Side-chain changes in a nanobody designed against a DUF1893 protein

The target is a DUF1893 domain-containing protein from Bacteroidales: MKEELQDLIDLLHERKCSCVLRNGEIYTFERRGVEDLYALLREQSGLLLGADVADKVVGKGAAALMVLGRVRRVYADVLSEPAYGLLFQTGISVSYGRLVSAIRNRAGNGWCPVETLCRDKETAEECLPLIAGFVERLRI

The starting binder is a nanobody (VHH): QLQLVESGGGLVQAGGSMRLSCAASGTDSEFFVGWHRQAPGKQRELVAKIFRTLIYYDDSVKGRFTISRDNTKNTVYLQMNSLKVEDTAVYYCAAADKYSTRLSYWGQGTQVTVSS

Folding the sequences together gives this model.
Amino acid sequence: MKEELQDLIDLLHERKCSCVLRNGEIYTFERRGVEDLYALLREQSGLLLGADVADKVVGKGAAALMVLGRVRRVYADVLSEPAYGLLFQTGISVSYGRLVSAIRNRAGNGWCPVETLCRDKETAEECLPLIAGFVERLRI
Amino acid sequence: QLQLVESGGGLVQAGGSMRLSCAASGTDSEFFVGWHRQAPGKQRELVAKIFRTLIYYDDSVKGRFTISRDNTKNTVYLQMNSLKVEDTAVYYCAAADKYSTRLSYWGQGTQVTVSS
């Protein structure tokens, strides 16, 4: 049941954040997409290890980073099928409000860029360099 | 409320085959289903799980067991081939809550005994 994460879910919906992470302490993040998770994995991976996460939108890129970070439990308001496919192969506990075929771009007429980049990859490890390249381009 | 009933267990010789069924009732929504087993004196362990087209097998059964679903009968199957004595256990089907992978519904279990 989602009750173990309900306090994180409440925070996610009460505040203007995209992600709430608990690992001893509670942290909130505001950036959409994969940027905050990628930064955590690269620079503070200890915060991801064994963490509980509540996130508004989990696509395949975010799921890959959560797998690589070895998070414990994930709730997503919106979870994509490609994301679930990665999580399904792990012991990560998953719950969601809505399961969708793919995370759409803001226009709604196609897949979001990271969902597209990771589409044909089978593992989280294969997704990482694509995510890294995507995030590096955003820093320009 | 989701209810699960297993069937198909019994006695079989090593090398043989057996198919387990898990009939679900009490819901018409799509749900996550897994098969677990518990040998005497051992902890219950995951054998296989299925959700839509996603399938996972434990390494101990990969290549020998096949999980499948017939949505028209609301039934999940575990086809077990090349059975070994080590596969002897009570087999349980289990289903998650509507929106999670947390297993909240369990069948009664069905005994599978593999003799040498």

The site on the target spans a helical face bearing Glu81, Tyr84, Gly85, Phe88 and Gln89, a connecting loop, and a strand running from Ser93 to Tyr96. Target Leu99 and the target's N-terminus lie nearby. The binder sets CDR2 against the helix and CDR3 along the strand. Residues are numbered sequentially along each chain, without an antibody numbering scheme. All structures and binding effects are computed rather than measured. Each variant is made from, and compared with, the best design up to that point, called the parent sequence.

1. The first variant carries K49L/Y99M. Binder Lys49 lies against target Phe88 and hydrogen-bonds to its backbone, while binder Tyr99 rests on target Tyr96 and shares a backbone hydrogen bond with it. Against the target, the K49L/Y99M form is predicted to perform on a par with the parent sequence, which is retained. Met99 keeps both contacts, and Leu49 still touches Phe88 without the hydrogen bond. Binder Phe51, Leu54 and Tyr56 lose contact with Phe88, but gains elsewhere may compensate, including binder Leu46 on Phe88 and binder Phe32 on target Tyr84.

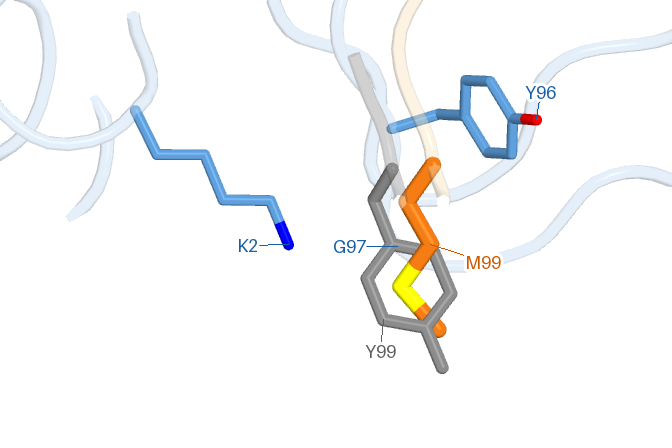
The Y99M change, with the old side chain in gray, the new one in orange, and target Lys2, Tyr96 and Gly97 in blue. Throughout, dashed lines are the polar contacts of just the one model drawn; a bond that most other predictions lack is treated as absent in the text.

2. F31H changes a CDR1 residue, Phe31, that has no stable contact with the target. Under F31H, predicted binding is far better, and this variant becomes the parent sequence. His31 makes no stable contact either, so the contacts do not explain the gain. An indirect effect on the shape of the loop is possible.

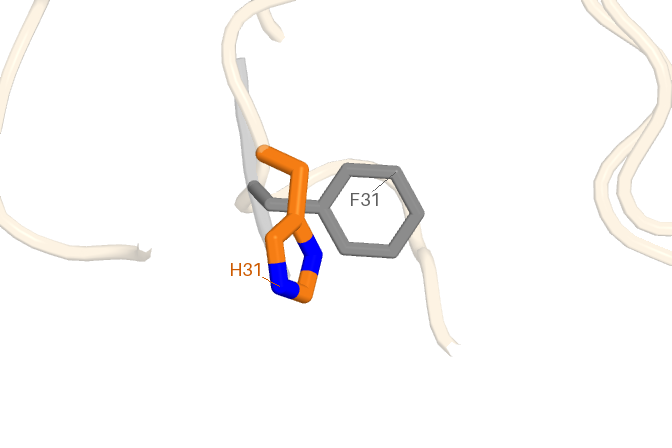
The F31H change, with no target residue near enough to be shown.

3. S100T alters binder Ser100 in CDR3, which only grazes target Val94, Ser95 and Tyr96. With S100T installed, the nanobody is expected to prove a superior binder, and the change is carried forward. Thr100 sits against target Met1 and Ser95 and hydrogen-bonds to the backbone of Val94. Threonine keeps the hydroxyl of serine and adds a methyl group, which probably improves the fit and helps orient the hydroxyl toward the strand.

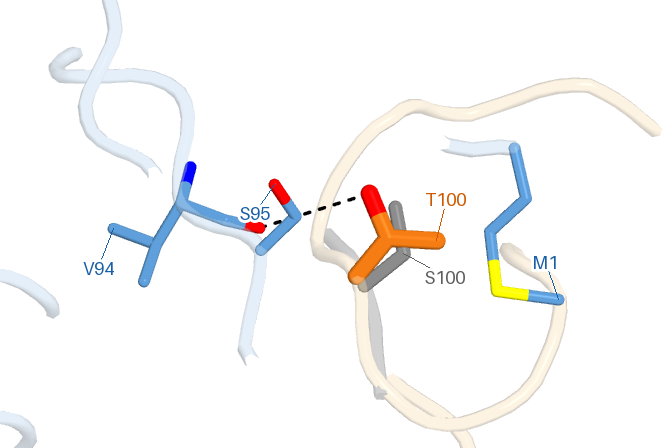
The S100T change beside target Met1, Val94 and Ser95.

4. A change is made at the same binder position: T100M, replacing the threonine that contacts target Met1, Val94 and Ser95. The computed outcome for binding is a steep decline, and Thr100 stays. The variant cannot be placed reliably on the target, so its contacts are unknown. Methionine lacks the hydroxyl and may also be too long for the space beside the strand.

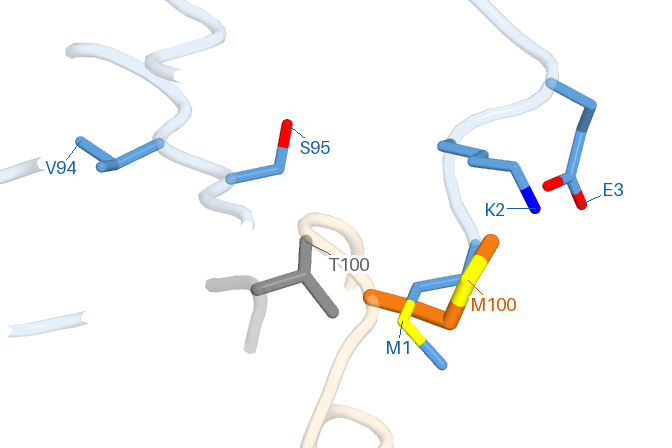
The T100M change overlaid on the parent's pose, with target Met1, Lys2, Glu3, Val94 and Ser95.

5. F51L/T101K alters both CDR2 and CDR3. Binder Phe51 nestles against target Tyr84, Phe88 and Leu99. Binder Thr101 also touches Tyr84, and both its backbone and its side chain hydrogen-bond to the backbone of target Val94. When F51L/T101K is put into the binder, predicted affinity falls sharply, and neither change is kept. No dependable model of the complex emerges. Reduced aromatic packing and loss of the threonine hydroxyl could each contribute, but this variant cannot separate them.

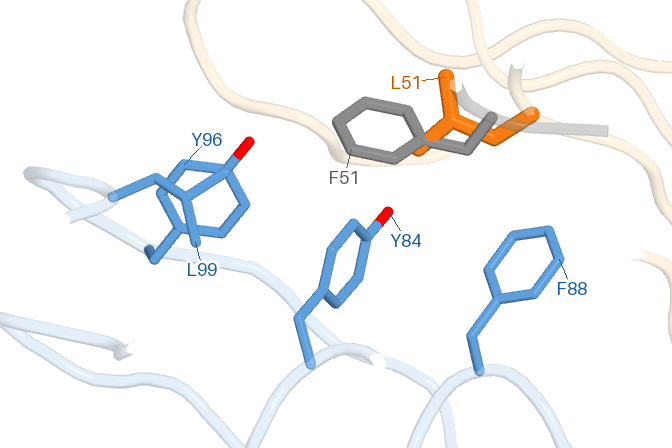
The F51L change among target Tyr84, Phe88, Tyr96 and Leu99.

6. Y56T replaces binder Tyr56, a CDR2 residue lying against target Phe88 and Gln89 at the end of the helix. The Y56T form is predicted to perform worse than the parent sequence and is set aside. Thr56 still touches Phe88 but no longer Gln89. A short, branched side chain may cover too little of this part of the helix.

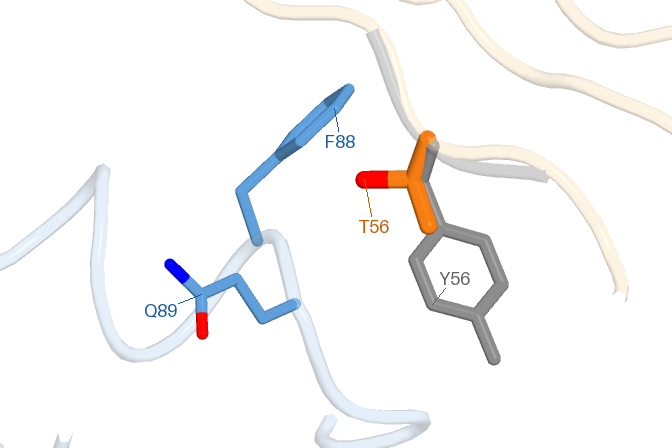
The Y56T change next to target Phe88 and Gln89.

7. Y99G removes the side chain of binder Tyr99, a residue that both rests on target Tyr96 and pairs with its backbone. Under Y99G, modelled binding is essentially unaffected, and the parent sequence stands. Gly99 gives up the packing but retains the backbone hydrogen bond. This suggests that the position contributes mainly through its main chain.

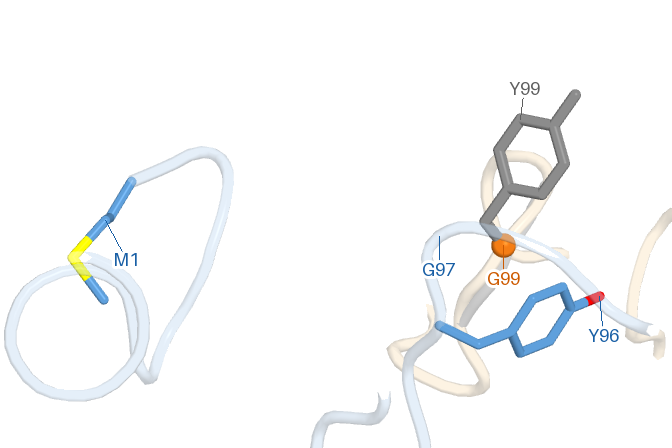
The Y99G change with target Met1, Tyr96 and Gly97.

8. F51P/T101N replaces binder Phe51, which contacts target Tyr84, Phe88 and Leu99, and binder Thr101, which touches Tyr84 and bonds to target Val94. With both changes installed, the nanobody is expected to prove a far inferior binder, and the pair is dropped. Its placement on the target is too uncertain to assign contacts. Proline removes the aromatic ring and constrains the backbone, while asparagine may not reproduce the hydrogen-bond geometry of threonine. Either or both could be responsible.

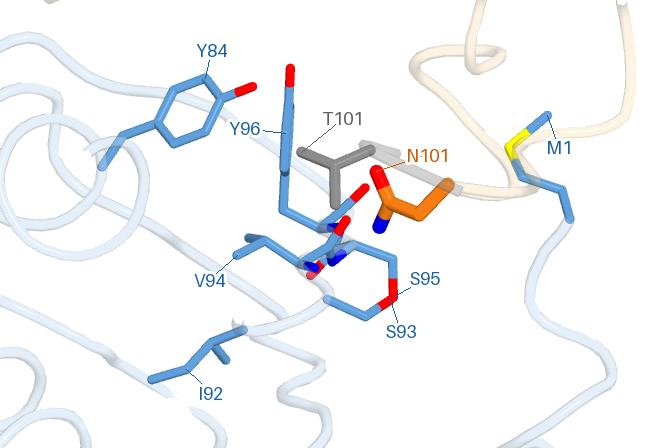
The T101N change overlaid on the parent's pose, with target Met1, Tyr84 and Ile92 through Tyr96.

9. A change is made to CDR3: R102Y. In the parent sequence, Arg102 forms salt bridges with target Glu3 and Glu4 and lies against the latter. The computed outcome for binding is no appreciable change, so Arg102 remains. Tyr102 loses the salt bridges and leans on target Met1 instead. Either the new packing offsets the loss, or these charge pairs add little, as is common for salt bridges exposed to water.

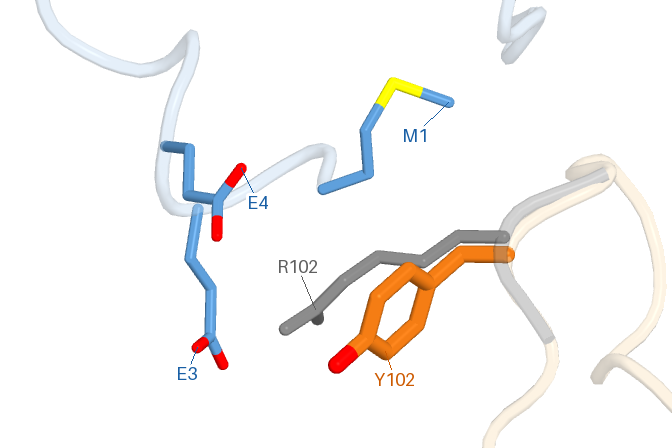
The R102Y change near target Met1, Glu3 and Glu4.

10. I55T/T100V alters binder Ile55, which only brushes target Phe88 and Gln89, and binder Thr100, which touches target Met1 and Ser95 and bonds to Val94. When the pair is put into the binder, predicted affinity falls greatly, and the parent sequence is retained. Thr55 remains as peripheral as Ile55, whereas Val100 keeps only the Ser95 contact. Valine resembles threonine in shape but has no hydroxyl, so the missing hydrogen bond is a plausible cause, although an effect of I55T cannot be excluded.

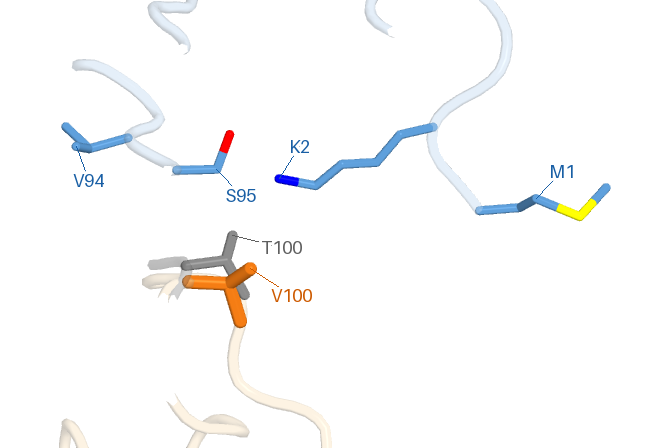
The T100V change beside target Met1, Lys2, Val94 and Ser95.

11. T100N puts an amide side chain in place of binder Thr100, the partner of target Met1, Val94 and Ser95. Against the target, the T100N form is predicted to perform far worse than the parent sequence and is not kept. Asn100 makes only glancing contact with target Ser95 and Tyr96, and the binder shifts. Binder Tyr56 gains a contact with target Thr90, but binder Tyr99 loses its hold on Tyr96, and binder Lys49 loses its hydrogen bond to target Phe88. Polarity alone appears insufficient at position 100, where the size and placement of the polar group probably matter.

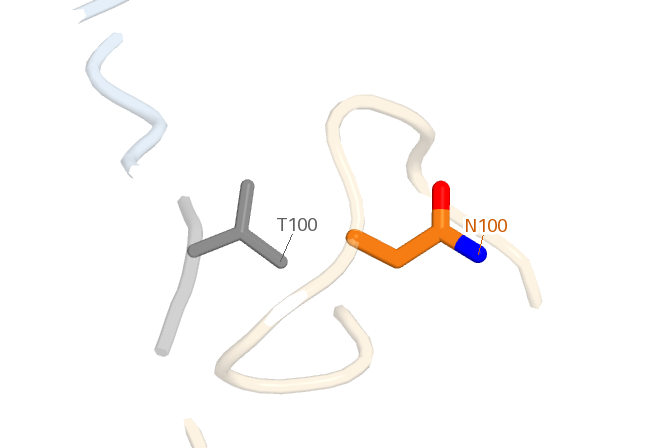
The T100N change, with the parent overlaid on the variant's pose and no target residue near enough to be shown.

12. R52Y/T100N replaces binder Arg52, which forms a salt bridge with target Glu81, together with binder Thr100, which bonds to the target strand at Val94. Under R52Y/T100N, modelled binding is far worse, and the parent sequence stands. No reliable bound arrangement is found. T100N alone already produces a large predicted loss, so this variant says little about tyrosine at position 52.

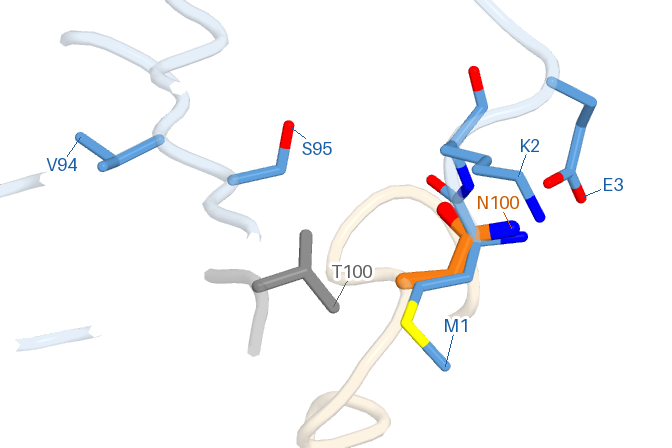
The T100N change overlaid on the parent's pose, with target Met1, Lys2, Glu3, Val94 and Ser95.

13. I55R/Y56Q changes neighboring CDR2 residues. Ile55 only skims target Phe88 and Gln89, while Tyr56 lies against both. With I55R/Y56Q installed, the nanobody is expected to prove a superior binder, and it becomes the parent sequence. Arg55 has marginal contact with Phe88, Gln56 rests against it, and binder Leu54 loses contact with target Gly85. These contacts do not account for the gain, and neither change can be credited alone. In this pairing, at least, position 56 needs no aromatic ring, perhaps because glutamine has a reach that threonine lacks.

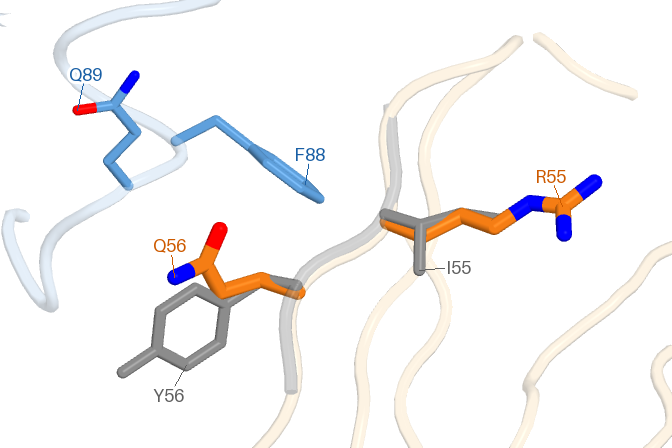
The I55R/Y56Q changes next to target Phe88 and Gln89.

14. A single change is made to the binder: R52S, replacing the arginine that pairs with target Glu81. The computed outcome for binding is a decline, and Arg52 is retained. Ser52 has no lasting contact with the target, although binder Gln56 gains a hydrogen bond to the backbone of target Gln89. Serine is short and uncharged, so loss of the salt bridge is the likely cause.

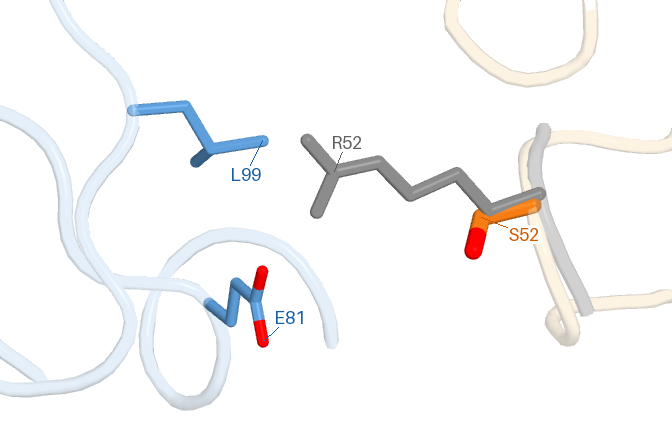
The R52S change with target Glu81 and Leu99.

15. Y99M, this time alone, replaces the binder tyrosine that lies on target Tyr96 and bonds to its backbone. When Y99M is put into the binder, predicted affinity holds, and the parent sequence is left as it is. Met99 preserves both the packing and the backbone hydrogen bond. Together with the glycine variant, this suggests that side-chain identity matters little here while the backbones stay paired.

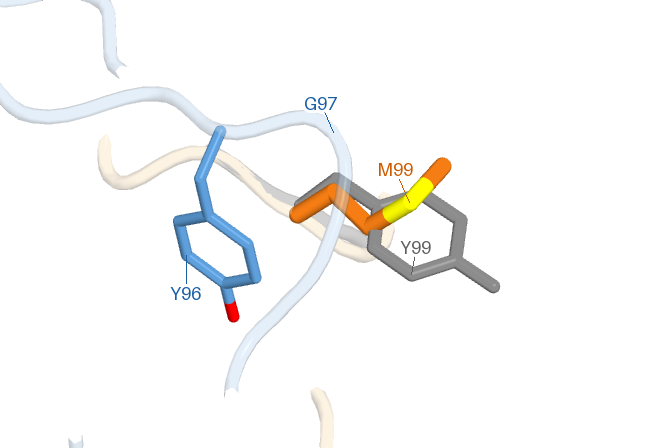
The Y99M change beside target Tyr96 and Gly97.

16. F51L, also alone, removes the binder ring that contacts target Tyr84, Phe88 and Leu99. The F51L form is predicted to perform worse than the parent sequence, and Phe51 stays. Leu51 touches target Glu81, Tyr84 and Leu99 but not Phe88, and the binder moves. Binder Lys49 loses its contacts with target Phe88 and Thr90 and bonds to the Gly85 backbone instead. Binder Phe32 now reaches Tyr84, and binder Arg52 bonds to the Leu99 backbone. The broader, flat ring of phenylalanine probably spans this hydrophobic patch better and keeps its neighbors in place.

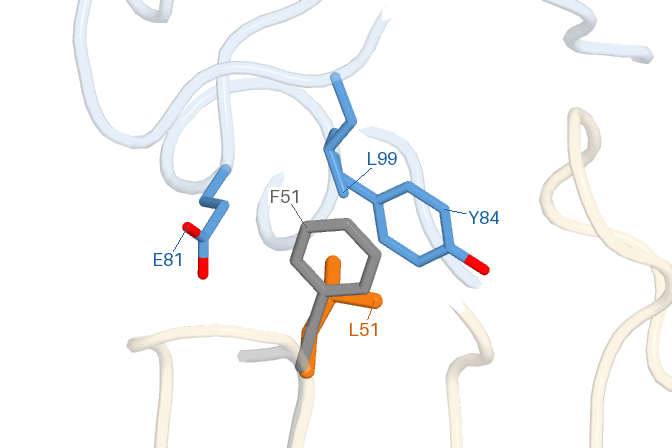
The F51L change, with the parent overlaid on the variant's pose and target Glu81, Tyr84 and Leu99 shown.

The best design overall carries F31H/I55R/Y56Q/S100T. It is predicted to bind far better than the starting nanobody, and its interface is modelled with confidence.

Its sequence is: QLQLVESGGGLVQAGGSMRLSCAASGTDSEHFVGWHRQAPGKQRELVAKIFRTLRQYDDSVKGRFTISRDNTKNTVYLQMNSLKVEDTAVYYCAAADKYTTRLSYWGQGTQVTVSS

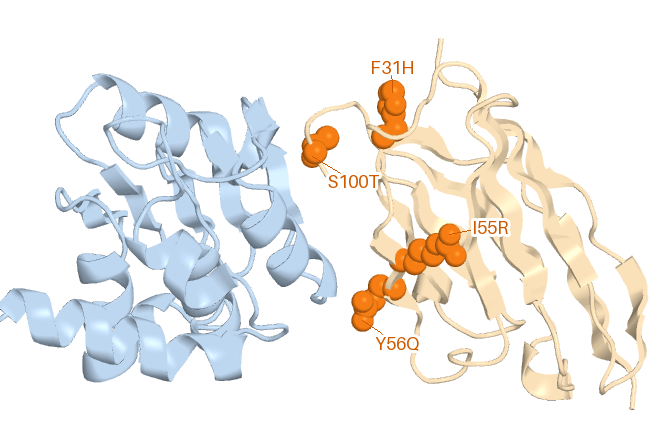
The whole final complex, with the target in pale blue, the binder in pale orange and the side chains that differ from the start as orange spheres.

At the target helix, the predictions favor hydrophobic cover over Tyr84 and Phe88, flanked by polar contacts. Binder Phe32, Phe51 and Leu54 supply much of that cover, and phenylalanine is preferred to leucine at position 51. Binder position 52 favors a long, positive side chain that reaches target Glu81. Arg55 and Gln56 are favored as a pair, whereas threonine at position 56 is not. Binder Lys49 bonds to the backbone of target Phe88 and Thr90, although leucine is tolerated there alongside Y99M in the starting design. Away from direct contact, binder position 31 strongly favors histidine over phenylalanine.

Along the target strand, the predictions favor backbone pairing supported by small hydroxyl side chains. Binder position 100 is selective: threonine, bonded to the backbone of target Val94, does better than serine, while methionine, asparagine and probably valine are best avoided. Binder Thr101 bonds to the same target residue and is prudent to keep, although its replacements are tested only alongside changes at position 51. Binder positions 99 and 102 are more permissive, the first accepting glycine or methionine with its backbone bond to target Tyr96 intact, and the second accepting tyrosine in place of a charge.